Researcher: The target is a GNAT family acetyltransferase from Halobacteriales: MTTVRSATPGEYPAVRSILNAAMLTVPSGLLARGSVLVACDDDRILGGLVLVGDSIEAVAVRPGRRGQGLGTALIERAAARRPRLRAGFDPSVRPFYDSLGFDITCDDGRCEGVLDAG

The starting binder is a nanobody, numbered sequentially rather than by an antibody scheme: EVQLVESGGGLVQPGGSLTLSCAASGFTVSDYIMAWYRQAPGKKRELVAAILSDGNTYYMDSVKGRFTISRDNAKNSVYLQMNSLRAEDTAVYYCARVDSLMGNNFSWGQGTLVTVSS

Computed backbone of the complex, before any changes:
Amino acid sequence: MTTVRSATPGEYPAVRSILNAAMLTVPSGLLARGSVLVACDDDRILGGLVLVGDSIEAVAVRPGRRGQGLGTALIERAAARRPRLRAGFDPSVRPFYDSLGFDITCDDGRCEGVLDAG
Amino acid sequence: EVQLVESGGGLVQPGGSLTLSCAASGFTVSDYIMAWYRQAPGKKRELVAAILSDGNTYYMDSVKGRFTISRDNAKNSVYLQMNSLRAEDTAVYYCARVDSLMGNNFSWGQGTLVTVSS
Repeated sequence: MTTVRSATPGEYPAVRSILNAAMLTVPSGLLARGSVLVACDDDRILGGLVLVGDSIEAVAVRPGRRGQGLGTALIERAAARRPRLRAGFDPSVRPFYDSLGFDITCDDGRCEGVLDAG
Repeated sequence: EVQLVESGGGLVQPGGSLTLSCAASGFTVSDYIMAWYRQAPGKKRELVAAILSDGNTYYMDSVKGRFTISRDNAKNSVYLQMNSLRAEDTAVYYCARVDSLMGNNFSWGQGTLVTVSS
């Protein structure tokens, strides 16, 4: 059974590994200053999301467990914590953020999305 | 090794139809966001249609109602059915695997040319 919850500090290396494998730049100190969520199955970390303020700074899932289901669960959990979420992403993944209800504006190869959680 | 092989392009008259195929190897298509992009001469590559791992689909506005993206998991393949073709649909069409939820990494096919002309 997959659950989404806050990461413990001991899990930060696993979250960083998942983010790095997705070729995301992870600034020094990001995990310490953000809210970190993990998607887990029997304590195996399958994905992670880093939220700083209202902004999703990084989100990724492990290879072979790719599916909007894990990514969706992470973003939906973040949305439950904030009245508004913001994300920056490439146009190629716009369909994923559209399906989650983000209001999307794209300019010159970069998209920004806003989700009002309520 | 990840490979994407497009086929089915050709010369067609306005109002005609074509089916594009994308045969994938080295990964399971249902685990990823799969997409068709196109690039007309002198223009940037643009997203045409996408199919999410849960089966939900997305289309650019100009192709809605005319194009259908689909997936056959048994053949590990993605298709683009193109109906009511117009001259402005002339482009090289690319199959893509989206490698991250923030869209900073892709796997691309070689492209297949679609020409719509009288």

Where do they meet?

Modeller: The binder's CDR3 lies against target Ala22 to Leu24, the strand around Val59, and Asp90. Its CDR1, CDR2 and framework cover the target helix from Pro91 to Tyr97, with some contacts to target Gln68. All structures and outcomes here are computed predictions, untested by experiment.

Researcher: Could Leu52Phe/Ser53Val/Ser100Val cost the binder some of its grip?

Modeller: Yes, the predicted grip loosens greatly. In the starting CDR2, Leu52 rests on target Gln68 and Pro95, and Ser53 hydrogen-bonds to that glutamine. Valine has no hydroxyl to offer, but the variant cannot be placed reliably, so the cause stays open.

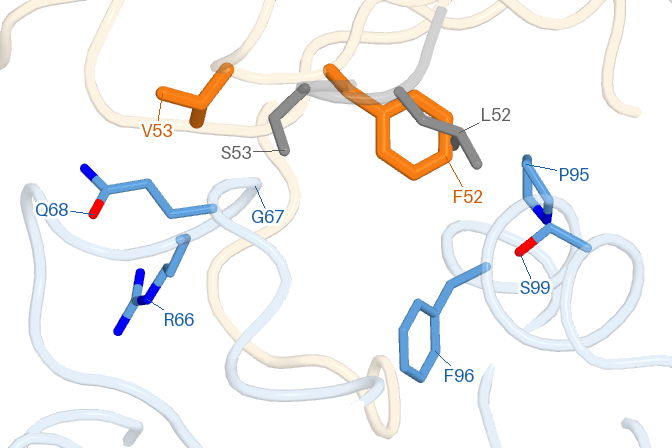
Leu52Phe and Ser53Val, with old side chains gray and new ones orange, near target Gln68, Pro95 and Phe96 in blue. In every panel, a dashed line is a polar contact in that particular model; only those that persist from model to model count as bonds in the text.

Researcher: Say we engineered Ile33Thr/Ser100Ile into the binder. Gain, loss, or no real change?

Modeller: A predicted loss. Ile33 in CDR1 lies against target Gln68 and Phe96, while Ser100 in CDR3 only grazes the target. Threonine may give up useful hydrophobic contact, though there is no dependable pose to confirm it.

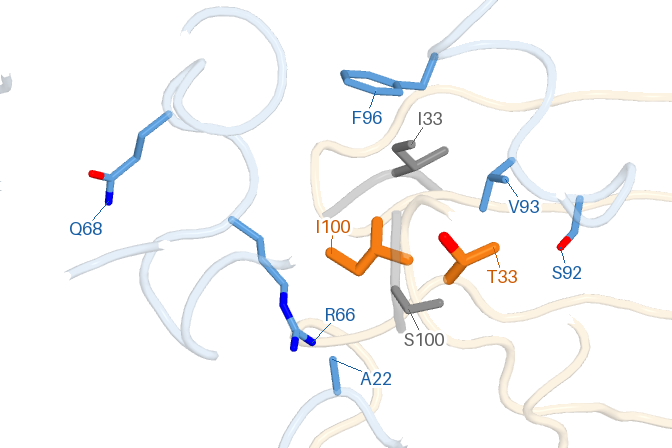
Ile33Thr and Ser100Ile with target Ala22, Gln68, Val93 and Phe96.

Researcher: Is binding preserved in the Ser100Asn variant?

Modeller: Preserved and greatly improved, in the prediction. Where serine brushed target Ala22 and Val93, asparagine hydrogen-bonds to the Ala22 backbone and nestles against Ala22 and Leu24. Its amide probably reaches a partner that serine cannot. Binder Asp31 and Tyr32 also gain contact with target Gly64 and Pro63. This becomes the running best.

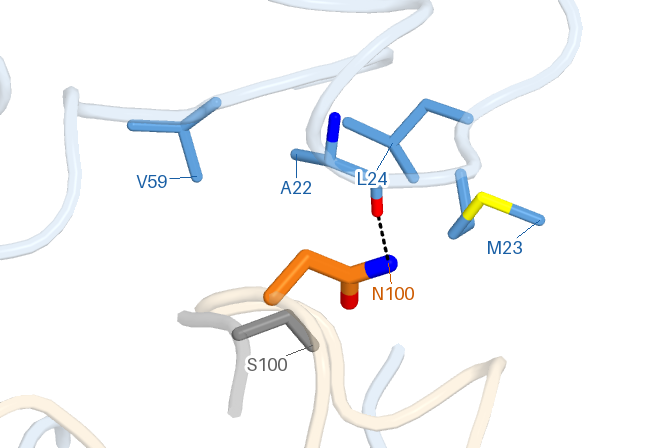
Ser100Asn beside target Ala22, Met23 and Leu24.

Researcher: Any binding benefit from Leu52Gly/Asp99Phe?

Modeller: None, it is a large predicted liability. Glycine gives up leucine's contacts with target Gln68, Pro95 and Phe96, and neighbouring CDR2 backbone bonds to Gln68 disappear. In CDR3, Phe99 touches target Met23 as aspartate did, so the missing leucine is the likelier cause.

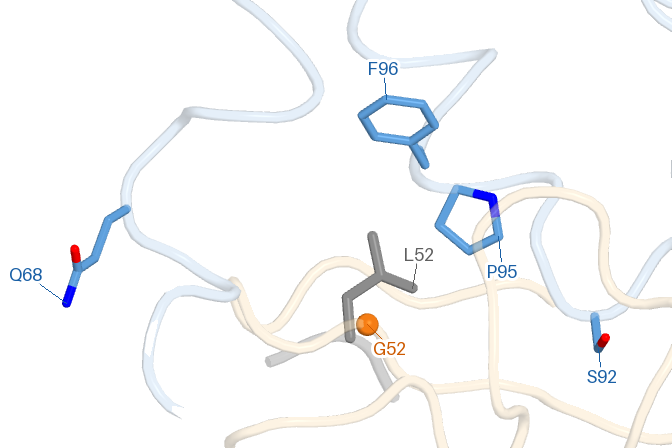
Leu52Gly facing target Gln68, Pro95 and Phe96.

Researcher: How would you classify Ser53Thr/Met102Leu: enhancing, neutral, or detrimental?

Modeller: Enhancing for predicted affinity, and both carry forward. Thr53 keeps the backbone bond to target Gln68. In CDR3, Leu102 retains methionine's contact with target Val59 and backbone bond to Asp90, but no longer reaches Leu24. No added contact explains the gain.

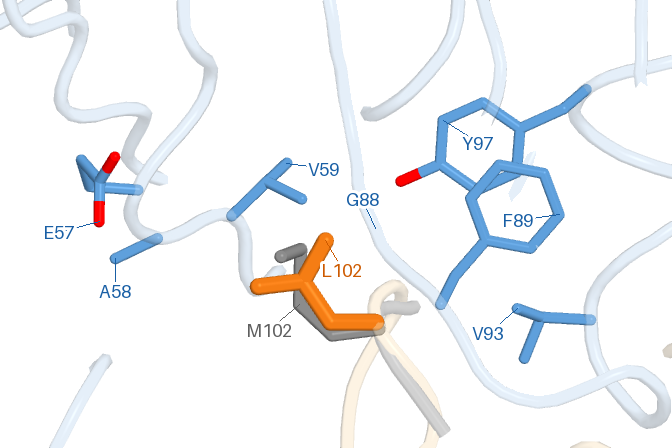
Met102Leu among target Val59, Phe89 and Tyr97.

Researcher: Suppose Val98Ile/Asn105Gly were introduced into CDR3. What would happen to binding?

Modeller: It is expected to improve, and this is the new running best. The longer Ile98 settles against target Ser92, which valine only skimmed, while Gly105 largely gives up asparagine's contact with target Met23. Better filling or a more pliable loop could each be responsible.

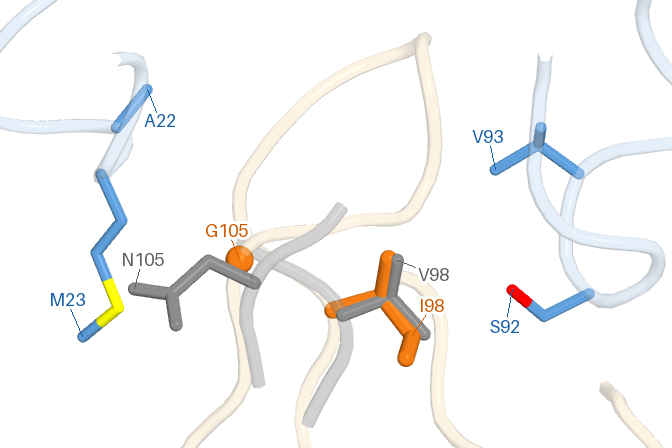
Val98Ile and Asn105Gly with target Ala22, Met23, Ser92 and Val93.

Researcher: Could Asn100Gly/Gly105Arg loosen the binder's hold?

Modeller: Yes, the modelled hold loosens sharply. Gly100 loses the hydrogen bond to target Ala22 and the contact with Leu24. Arg105 reaches that leucine and bonds to the backbone of target Asn20 and Ala21, but apparently either fails to compensate or adds its own cost.

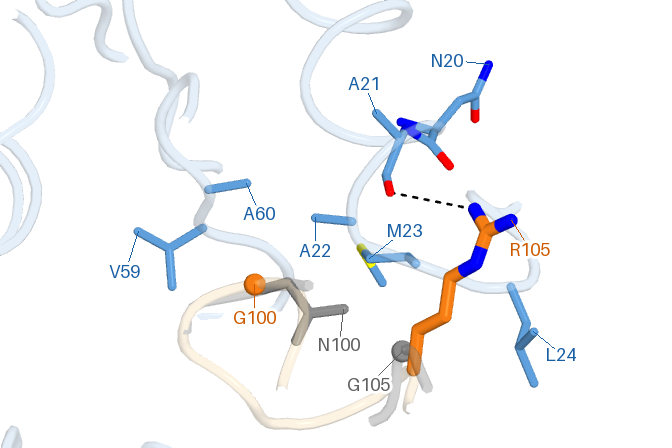
Asn100Gly and Gly105Arg along target Asn20 to Leu24.

Researcher: Say we made Leu52Ile/Leu102Trp. Gain, loss, or no real change?

Modeller: A large predicted loss, with no trustworthy placement. Leu52 sat on the target helix, and Leu102 between target Val59 and Asp90. Tryptophan is the more drastic change, but this pair cannot assign blame.

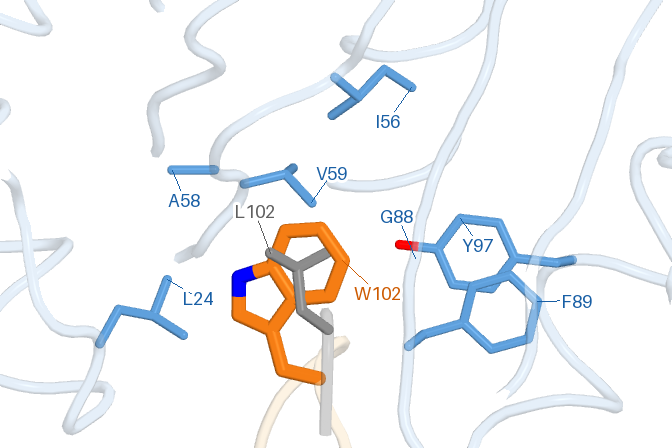
Leu102Trp among target Leu24, Val59, Phe89 and Tyr97.

Researcher: Is binding preserved with Asp54Ser/Gly105Leu?

Modeller: No, it is predicted to fall steeply. In CDR2, Ser54 loses aspartate's hydrogen bond to target Gln68, and Leu105 finds no lasting partner. Binder Asp31 leaves target Gly64 while contacts appear at target Arg66, suggesting a shifted fit.

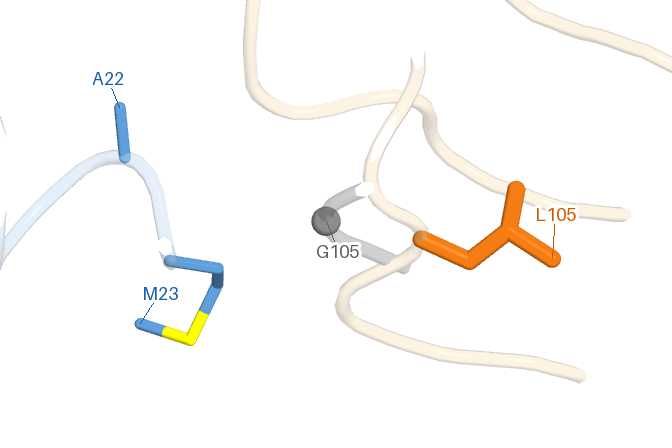
Gly105Leu near target Ala22 and Met23.

Researcher: Any benefit from Asn56Ala?

Modeller: No predicted benefit, no harm. Asn56 in CDR2 leans on target Pro95 and alanine hardly reaches it, so that contact seems dispensable. The running best keeps asparagine.

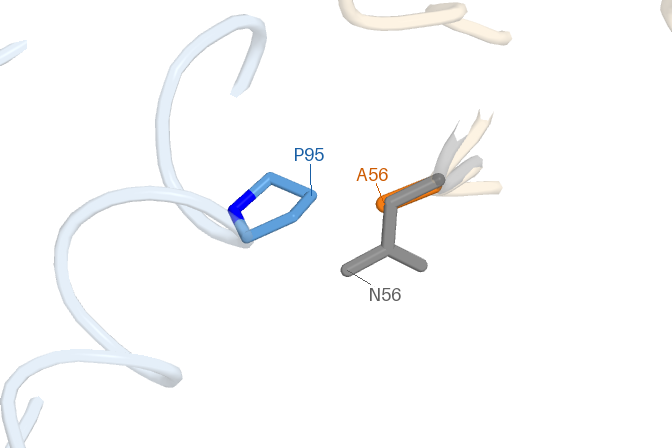
Asn56Ala beside target Pro95.

Researcher: Is Asn56Arg/Gly105Asn enhancing, neutral, or detrimental?

Modeller: Strongly detrimental, as computed. Arg56 keeps contact with target Pro95 and adds hydrogen bonds to its backbone and to target Ser99. Asn105 bonds to target Ala22 and touches Leu24, which binder Asn100 lets go. The new contacts may displace better ones.

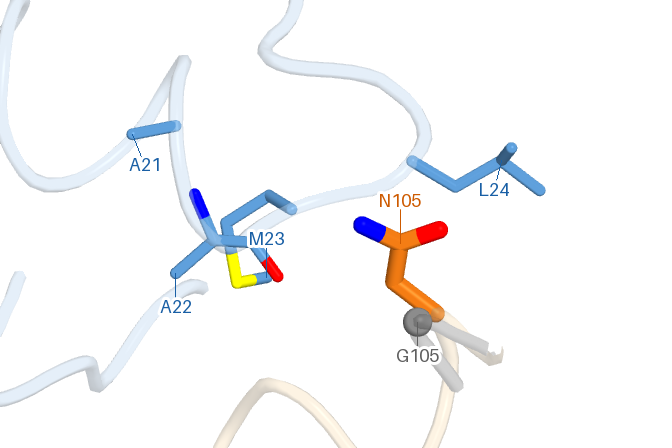
Gly105Asn alongside target Ala21 to Leu24.

Researcher: Suppose Leu102Trp were introduced alone. What would happen?

Modeller: Binding is expected to weaken greatly, and no reliable pose emerges. This substitution is therefore damaging by itself. The indole is probably too bulky to sit against target Val59 while the backbone bonds to target Asp90, as both leucine and methionine allow.

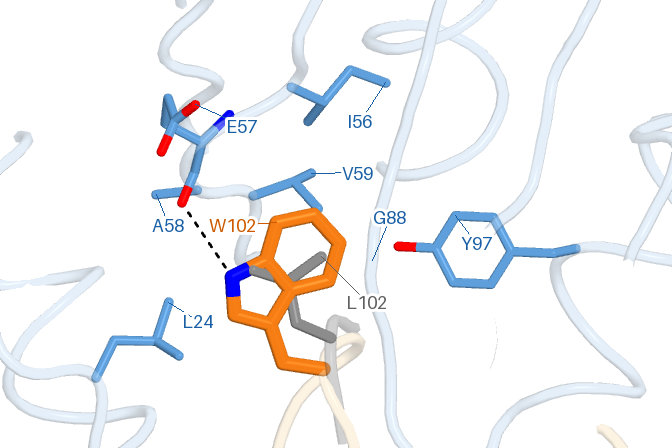
Leu102Trp near target Ile56 to Val59, Gly88 and Tyr97.

Researcher: Could Asn100Ser/Gly103Ser cost some grip?

Modeller: Yes, the predicted grip is far looser and the placement uncertain. Removing the amide that bonds to target Ala22 reverses an earlier gain, which probably matters. Gly103 in CDR3 only brushed target Asp90, Ser92 and Val93, and its share is unknown.

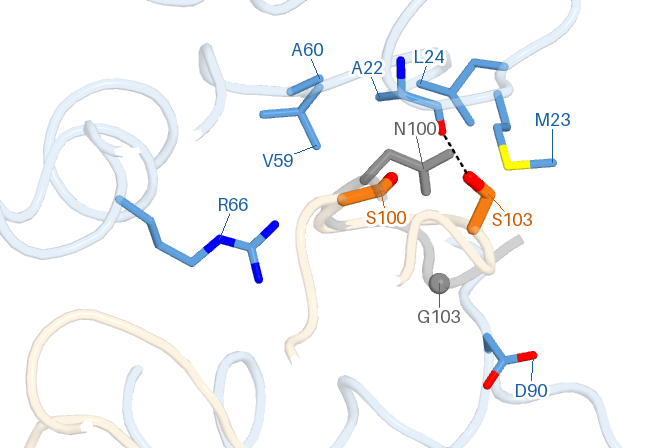
Asn100Ser and Gly103Ser with target Ala22, Leu24 and Asp90.

Researcher: Say we put Ala50Ser/Leu52Ile into CDR2. Gain, loss, or neither?

Modeller: No real change is predicted, so neither is kept. Ser50 retains alanine's contact with target Ser92 and adds a bond to its backbone. Ile52 holds target Pro95 but loses Gln68 and Phe96. The effects may cancel, or both may be small.

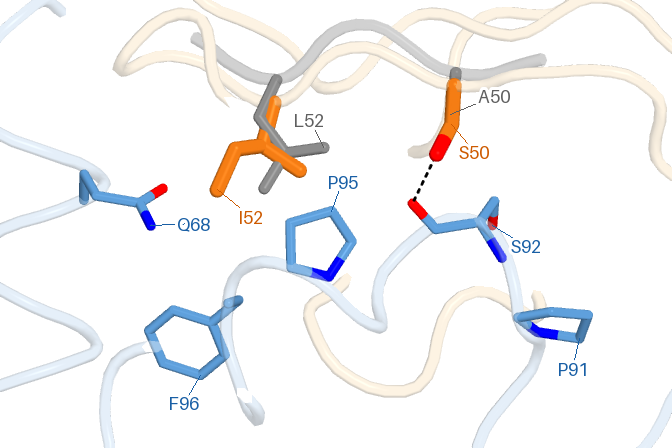
Ala50Ser and Leu52Ile facing target Gln68, Ser92, Pro95 and Phe96.

Researcher: Does Asn56His/Asp99Tyr preserve binding?

Modeller: No, predicted binding is reduced. His56 loses touch with target Pro95, and Tyr99 meets target Ala22 and Met23 just as aspartate did. Since alanine at binder position 56 was harmless, these contacts do not readily explain the drop.

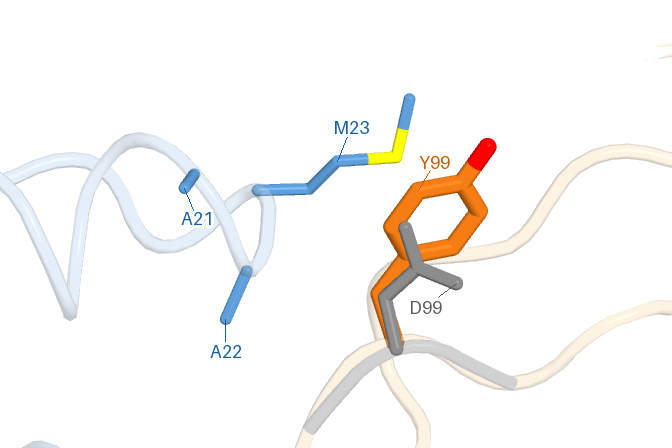
Asp99Tyr beside target Ala21, Ala22 and Met23.

Researcher: Any benefit from Asp31Thr/Leu52Tyr/Leu102Val?

Modeller: None, it is a severe modelled liability, without a credible pose. All three loops change at contact points: Asp31 at target Pro63 and Gly64, Leu52 at the target helix, and Leu102 at target Val59. Valine may be too short there, but nothing isolates it.

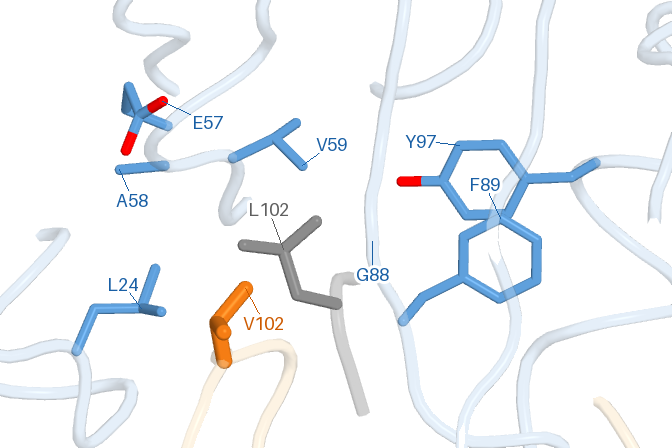
Leu102Val, laid onto the earlier design's pose, near target Val59, Phe89 and Tyr97.

Researcher: How would you classify Asn56Ala/Tyr58Asn/Phe106Lys?

Modeller: Enhancing, by prediction, and all three are kept. In CDR2, Tyr58 lay across target Pro91, Arg94 and Pro95; asparagine keeps Pro95 and bonds to the Pro91 backbone. In CDR3, Lys106 forms a salt bridge with target Asp90, which phenylalanine scarcely met. Asn56Ala alone was neutral, so the new polar contacts are plausible sources, though their shares cannot be separated.

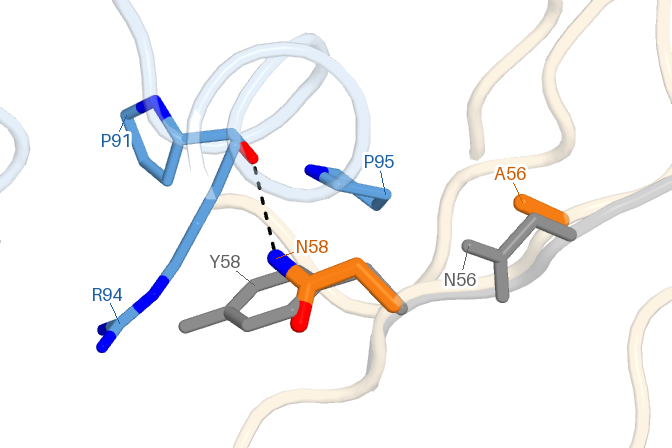
Tyr58Asn and Asn56Ala with target Pro91, Arg94 and Pro95.

Researcher: Which design is best overall?

Modeller: That one, carrying Ser53Thr/Asn56Ala/Tyr58Asn/Val98Ile/Ser100Asn/Met102Leu/Asn105Gly/Phe106Lys. It is predicted to bind far better than the start, with a confidently modelled interface: EVQLVESGGGLVQPGGSLTLSCAASGFTVSDYIMAWYRQAPGKKRELVAAILTDGATNYMDSVKGRFTISRDNAKNSVYLQMNSLRAEDTAVYYCARIDNLLGNGKSWGQGTLVTVSS

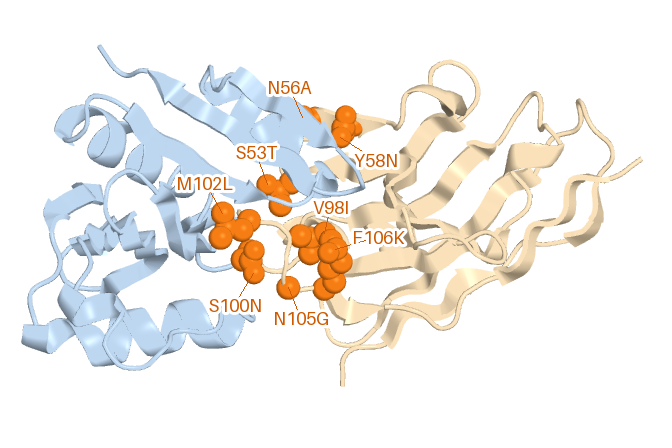
The final complex, with the target pale blue, the binder pale orange and side chains that differ from the start as orange spheres.

Researcher: What does this target want from a binder?

Modeller: The predictions favor a CDR3 that hydrogen-bonds to the target's backbone. The clearest case is asparagine at binder position 100, facing target Ala22. Binder Leu101 and Leu102 add backbone bonds to target Val59 and Asp90 respectively, along with hydrophobic packing around Val59.

On the target helix, they favor medium aliphatic side chains at binder positions 52 and 98, over target Pro95 and Ser92. Binder Asn58 by target Pro91, Lys106 by target Asp90, and glycine at binder position 105 also fit, though the support for all these comes from combined substitutions. Binder position 56 needs no more than alanine.

They argue directly against tryptophan at binder position 102, and more tentatively against glycine or aromatics at 52, aromatics at 99, and enlarging 105. Extra hydrogen bonds are not favored when they come at the expense of binder Asn100's contacts.